Minibinder design against a Vibrio DUF2218 domain-containing protein

A proline, set in a loop between a phenylalanine and a threonine, marks the binding site on this DUF2218 domain-containing protein from Vibrio. Nearby helices contribute further hydrophobic side chains and several charged ones. All structures and binding outcomes here are computed predictions, and none comes from an assay.

Target sequence, possibly one domain of the protein: MIKLWANVETAKAEKYQTVMTRHFQRKVEVIWNENEACVYFPTGIGYLTVTDNLLQIRCESETEEKLKIVQSVLESHFHQFTHRENLALEWHTLK

Starting binder, 73 residues: SEERKEAAIEEFIEIVEEAREKGYSDEEIERRHREWAKRNGGKIIFALLFYAVKNPDVDNEEIAKLARIFMNL

The predicted pose of the binder on its target:
Amino acid sequence: MIKLWANVETAKAEKYQTVMTRHFQRKVEVIWNENEACVYFPTGIGYLTVTDNLLQIRCESETEEKLKIVQSVLESHFHQFTHRENLALEWHTLK
Amino acid sequence: SEERKEAAIEEFIEIVEEAREKGYSDEEIERRHREWAKRNGGKIIFALLFYAVKNPDVDNEEIAKLARIFMNL
Repeated sequence: MIKLWANVETAKAEKYQTVMTRHFQRKVEVIWNENEACVYFPTGIGYLTVTDNLLQIRCESETEEKLKIVQSVLESHFHQFTHRENLALEWHTLK
Repeated sequence: SEERKEAAIEEFIEIVEEAREKGYSDEEIERRHREWAKRNGGKIIFALLFYAVKNPDVDNEEIAKLARIFMNL
């Protein structure tokens, strides 16, 4: 598995997790585990985790190309729902 | 409509096939994707098109299945 993560500090972390997760669960399988939503895309898995004012977005897949599809879907929806705050995602590889 | 969605997916597959056959650069693939997105409401992501072009062993039926899912996200 190849993994990426991005952290965003915002007072609206829980709101963004909720709106993104509710949007995705109409279309794909979503499983909640405490403060984390696991989103099952056809090409990999996305994770949305909230701790206080921190939203962590992670994704993983079997290949870099499939991972980019998951990453792109997560990033485009994040920007759609958060555009009023002008937030940016900075992605990092997770070992 | 469902008919328009299927026509959009067929156009997407045509872009994939032409890019594979003619060996389009990443820039040309991106340009064609943007034109497709403008015609069809901007639903399918560039990363899927790029995946399809770089993986010619993945058949068009599987690419179309993925496109239907991601177009509706």

In the starting model, A47 and Y51 on the binder's third helix face the target helix that carries E65, K66, K68 and I69. On the binder's fourth helix, L66, I69 and F70 gather around target P42, while N72 and the terminal L73 reach target K27. Each mutant is made from, and compared with, the best design so far, called the template. Substitutions always refer to the binder.

Swapping in I9V + A47P is predicted to leave a much weaker binder, with no reliable docked position. Binder I9, on the first helix, has no lasting target contact, whereas A47 rests against target K68 and I69. Proline lacks a backbone NH and may distort the third helix where it meets the target. Valine could also disturb the binder's own packing, so the blame cannot be assigned.

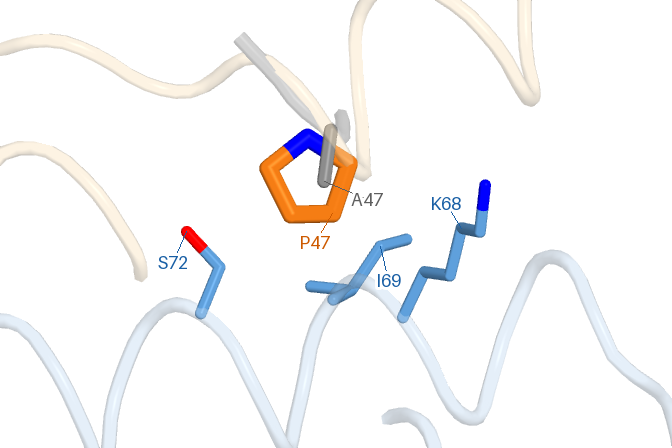
A47P laid onto the template's pose near target K68, I69 and S72, with the old side chain gray, the new one orange and target residues blue. Here and below, any dashes link polar atoms that lie close in one sampled model; the text counts only contacts that most of the models share.

For L48E, the computed verdict is a large loss, and the binder finds no dependable pose. L48, on the third helix, only grazes target I69, so direct contact explains little. The leucine may help hold the binder together, or a charge may be unwelcome beside the target's hydrophobic surface.

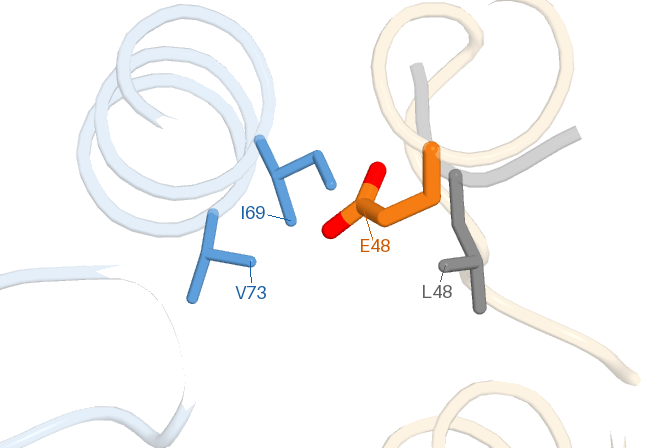
L48E laid onto the template's pose, with target I69 and V73.

With Y51E in place, the binder is predicted to fall far short of the template and no longer docks convincingly. The tyrosine on the third helix lies across target E65, K66 and I69, where a ring can cover both the isoleucine and the carbon stretches of the charged side chains. Glutamate might pair with the lysine, but it offers much less nonpolar surface and brings a negative charge toward target E65.

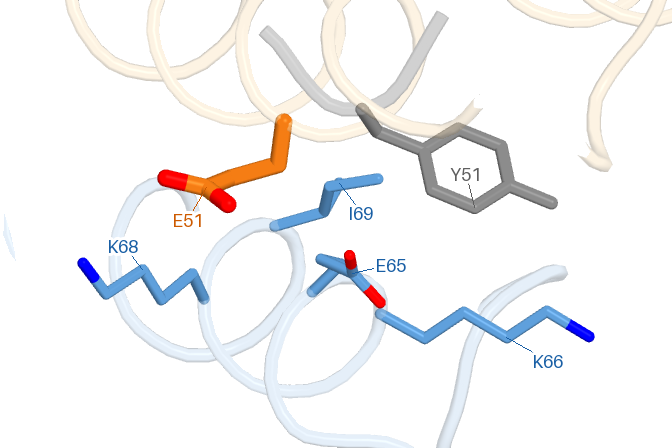
Y51E laid onto the template's pose, with target E65, K66, K68 and I69.

Grafting Y51Q onto the template greatly loosens its modelled grip, again leaving no settled pose. Glutamine is about the size of glutamate but neutral, so repulsion cannot be the whole problem at this position. The likelier common cause is loss of the ring's packing against target E65, K66 and I69.

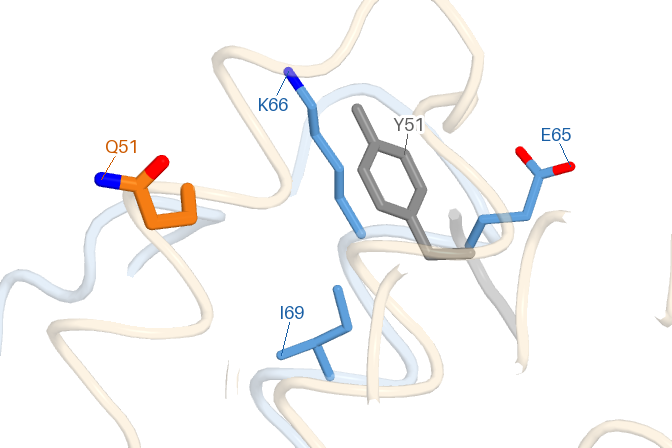
Y51Q laid onto the template's pose, with target E65, K66 and I69.

When I44Q is introduced, the predicted complex is tighter, and this mutant becomes the template. Position 44 lies in the loop before the binder's third helix, and neither residue keeps a steady contact with the target. A polar side chain may suit the loop better, but the contacts do not explain the gain.

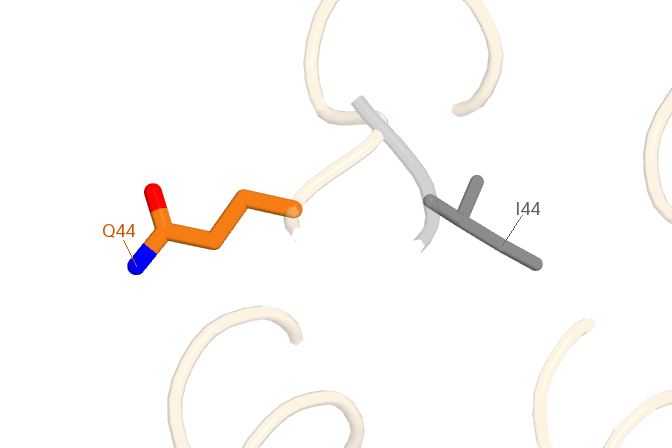
I44Q, with no target residue close enough to be drawn.

Substituting F70Y is expected to give a weaker binder, so the template stays. The phenylalanine on the fourth helix sits among target P42, T43, I69 and V73. Tyrosine keeps these neighbors, adds target F41 and hydrogen bonds to T43, including its backbone. Elsewhere, binder Q44 gains a backbone hydrogen bond to target S72, while binder L73 loses its packing on target V73. That loss, or the cost of stripping water from the hydroxyl, may outweigh the additions. New hydrogen bonds do not guarantee a better prediction.

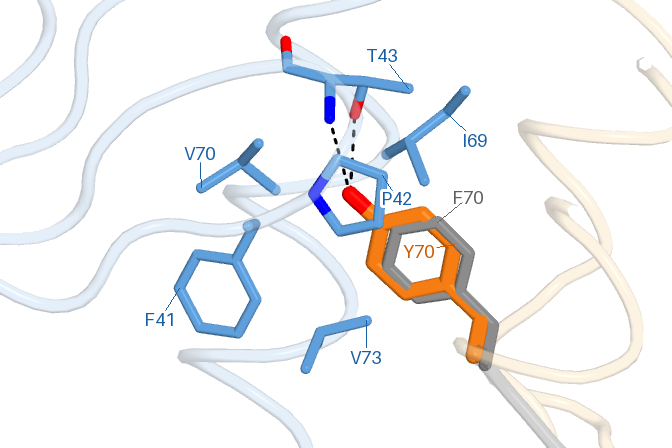
F70Y, with target F41, P42, T43, I69, V70 and V73.

The computed verdict on Y51D is a large loss, with no credible docking. In the current template the tyrosine leans on target K66 and I69. Aspartate is short as well as charged and is poorly suited to covering either. As with glutamate and glutamine, the missing aromatic surface is the probable cause.

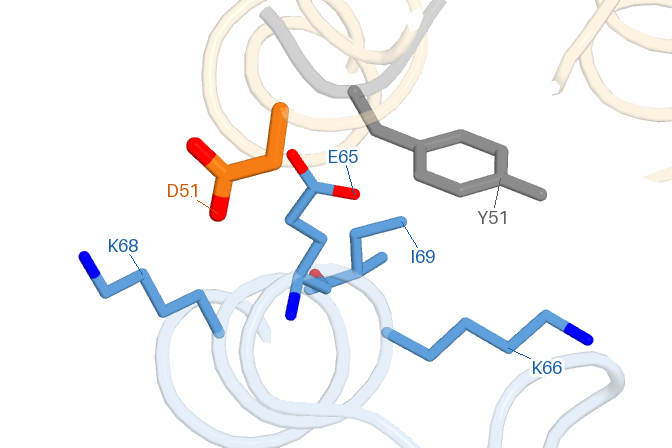
Y51D laid onto the template's pose, with target E65, K66, K68 and I69.

Carrying F70Y + L73S, the binder underperforms the template by a wide predicted margin and has no reliable pose. L73, just beyond the fourth helix, nestles against target K27, F41 and V73 and makes a backbone hydrogen bond to target H77. Serine is too small and polar to fill that space. F70Y alone costs less and still docks on this same template, which points to L73S for the further damage.

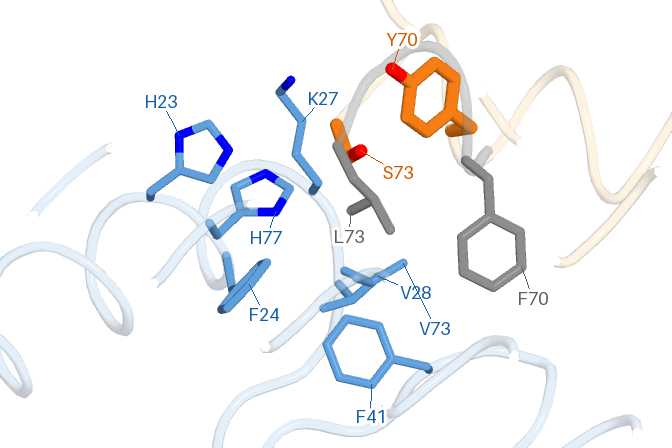
F70Y + L73S laid onto the template's pose, with target residues including F24, K27, F41, V73 and H77.

Putting L73K onto the template sharply weakens its modelled hold, and no trustworthy pose emerges. Lysine has the length that serine lacks, but it is unbranched and would bring a positive charge toward target K27. Both results suggest that the patch around target F41 and V73 needs a bulky, nonpolar partner.

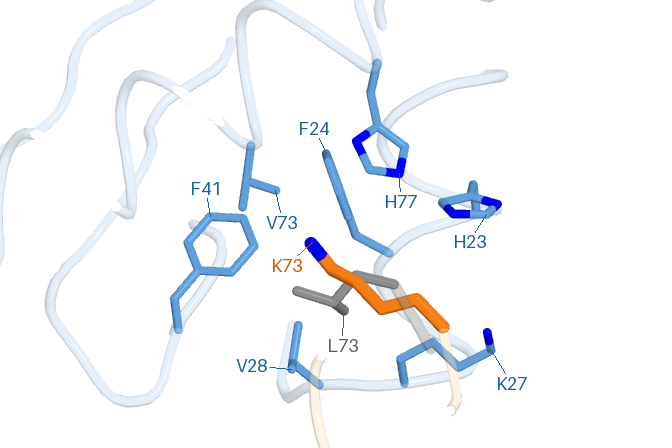
L73K laid onto the template's pose, with target residues including F24, K27, F41, V73 and H77.

Once F70D is introduced, the computed complex is far weaker and its arrangement uncertain. The ring that sits among target P42, T43, I69 and V73 gives way to a small carboxylate. This probably leaves a gap and puts a charge in a largely nonpolar pocket, a much harsher change than adding tyrosine's hydroxyl.

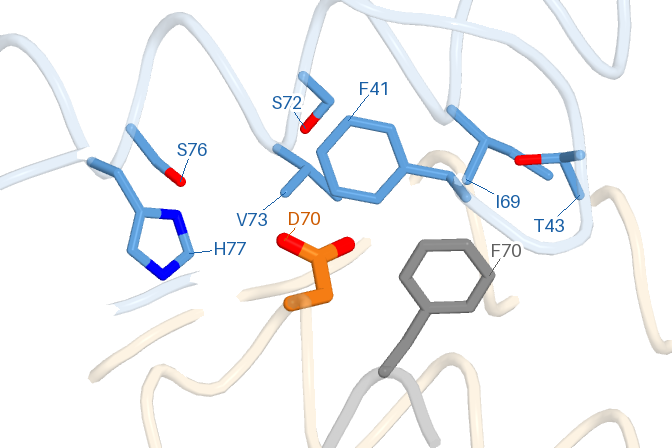
F70D, with target F41, T43, I69, S72, V73, S76 and H77.

Swapping in N72S is predicted to make a stronger binder, and the substitution is carried forward alongside I44Q. The asparagine at the end of the fourth helix makes a backbone hydrogen bond to target K27, whereas serine packs against that lysine. The smaller side chain may let the helix end settle more comfortably. Binder L73 loses its packing on target V73 here too, so that loss need not harm a design and is a doubtful explanation for the earlier F70Y result.

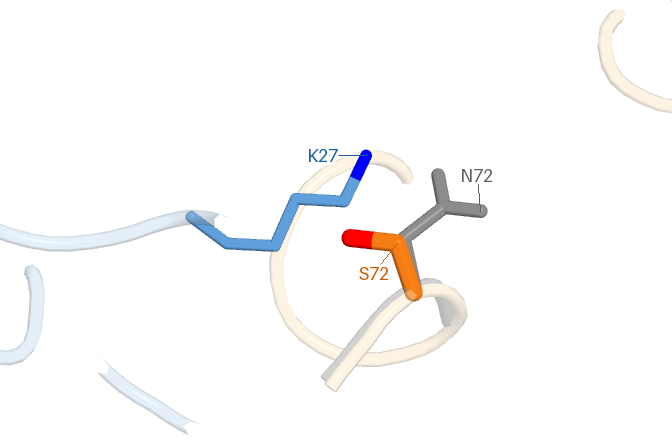
N72S, with target K27.

For K43P, the computed verdict is neutral, and the template is retained. K43, in the loop before the third helix, only brushes target H77, and proline makes no lasting contact. The lysine appears to contribute little, and this loop seems able to accommodate proline's rigid backbone.

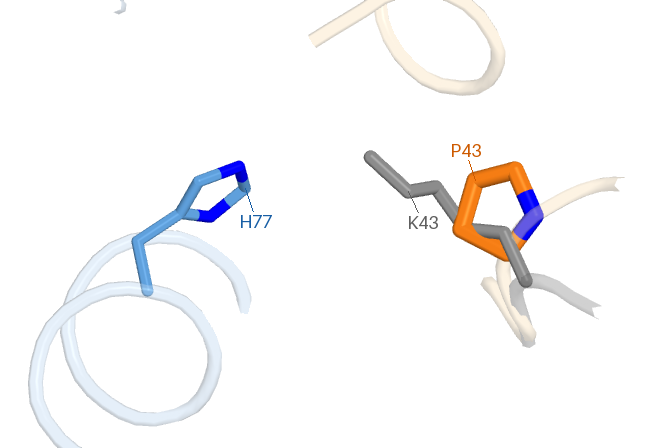
K43P, with target H77.

With A47E + F70Y in place, the binder is predicted to outperform the template, and both substitutions are kept. Binder A47 touches only target I69 in the template, while the longer glutamate lies along target K68, I69 and S72. Its charge may also suit the lysine, although the modelled contact is packing and not a salt bridge. At binder position 70, tyrosine keeps the packing on target F41, P42, I69 and V73 and trades packing on T43 for a hydrogen bond. Since F70Y alone was unfavorable earlier, it is tempting to credit the glutamate. However, A47E is not tested alone and the template now includes N72S, so the gain belongs to the pair.

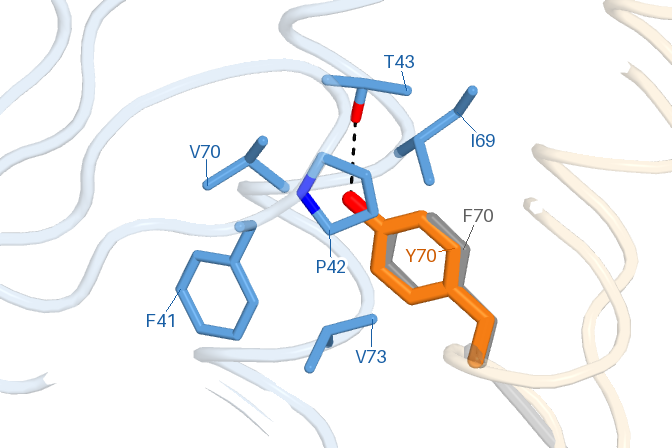
F70Y, with target F41, P42, T43, I69, V70 and V73.

Grafting Y51E + I69L onto the template greatly loosens its predicted grip, and the binder lacks a dependable pose. Y51E again removes the ring from target E65, K66 and I69, which was enough to upset docking in the starting design. Binder I69, on the fourth helix, rests on target P42. Leucine is similarly hydrophobic but differently branched, and its own effect cannot be read from this mutant.

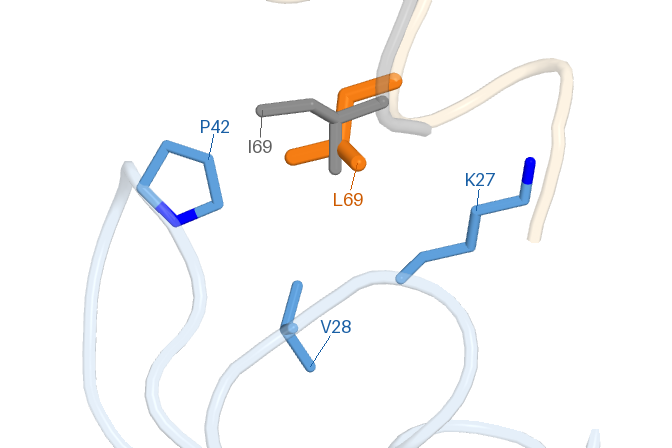
I69L, with target K27, V28 and P42.

When E47D + Y70V is introduced, the modelled complex is much weaker, although the binder still docks. Aspartate keeps the packing on target K68 and I69 and hydrogen bonds to target S72. Valine only skims target P42, I69 and V73, losing the tyrosine's contact with F41 and its hydrogen bond to T43. Binder L73 regains target V73 and binder K5 moves away from the like charge of target K27, but binder S72 loses a backbone hydrogen bond to target R26. The underfilled pocket at position 70 is the likeliest cause, though neither substitution is isolated.

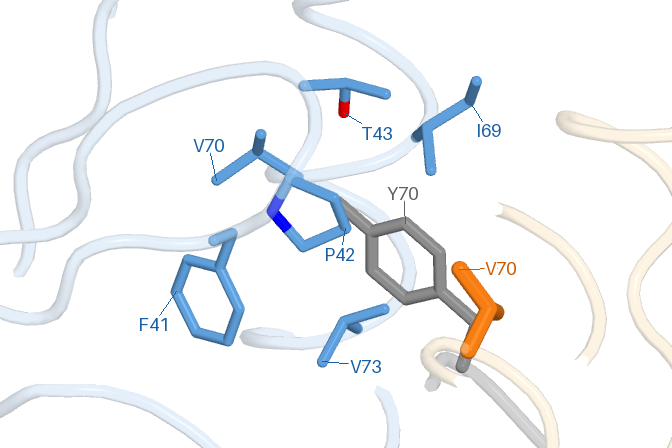
Y70V, with target F41, P42, T43, I69, V70 and V73.

Swapping in Y51V + K54H is expected to leave a far weaker binder. Valine touches target E65 but no longer reaches K66 or I69. Binder K54, also on the third helix, has only a glancing contact with target E65, and histidine has no steady one. Again binder K5 moves away from target K27 and binder S72 loses its bond to target R26. K54H may contribute, but the result fits the other changes at position 51 and suggests that hydrophobicity without a ring's reach is not enough.

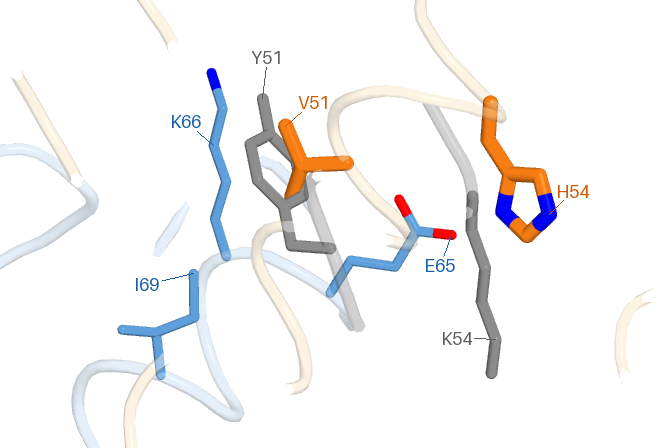
Y51V + K54H, with target E65, K66 and I69.

The best design overall is the starting binder with I44Q + A47E + F70Y + N72S. It is predicted to bind far better than the start, and its interface is modelled with confidence.

Final sequence: SEERKEAAIEEFIEIVEEAREKGYSDEEIERRHREWAKRNGGKQIFELLFYAVKNPDVDNEEIAKLARIYMSL

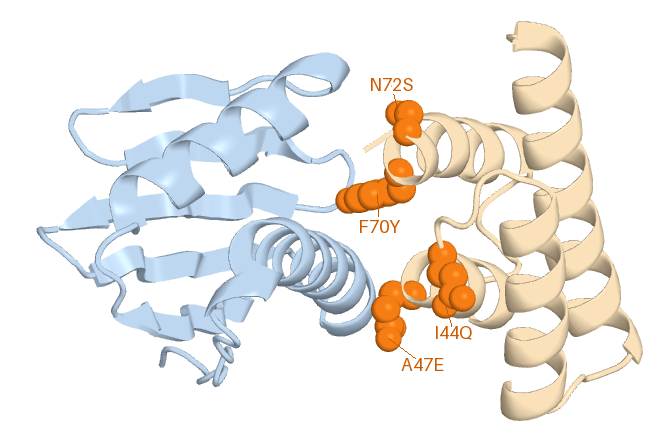
The whole final complex, with the target pale blue, the binder pale orange and the side chains that differ from the start as orange spheres.

The predictions favor a binder that covers this target with large side chains at positions 51, 70 and 73. Position 51 does best with tyrosine across target E65, K66 and I69. Position 70 wants an aromatic ring among target F41, P42, I69 and V73, with tyrosine and its hydrogen bond to T43 favored only in the design that also carries binder E47 and S72. Position 73 wants a bulky hydrophobe such as leucine against target F24, K27 and F41, with a backbone hydrogen bond to H77. Binder L66 and I69 complete the packing on target P42, and binder N55 hydrogen bonds to target E65, though none is tested by itself.

Around this core, the models favor a small serine at binder position 72 beside target R26 and K27, glutamine at 44 and, together with Y70, glutamate at 47 along target K68, I69 and S72. Position 43 tolerates proline, and the closeness of binder K5 to target K27 is a possible repulsion left untested. The predictions argue against small or charged replacements at 51, 70 and 73, glutamine at 51, glutamate in place of L48 and, less certainly, proline at 47 in the third helix.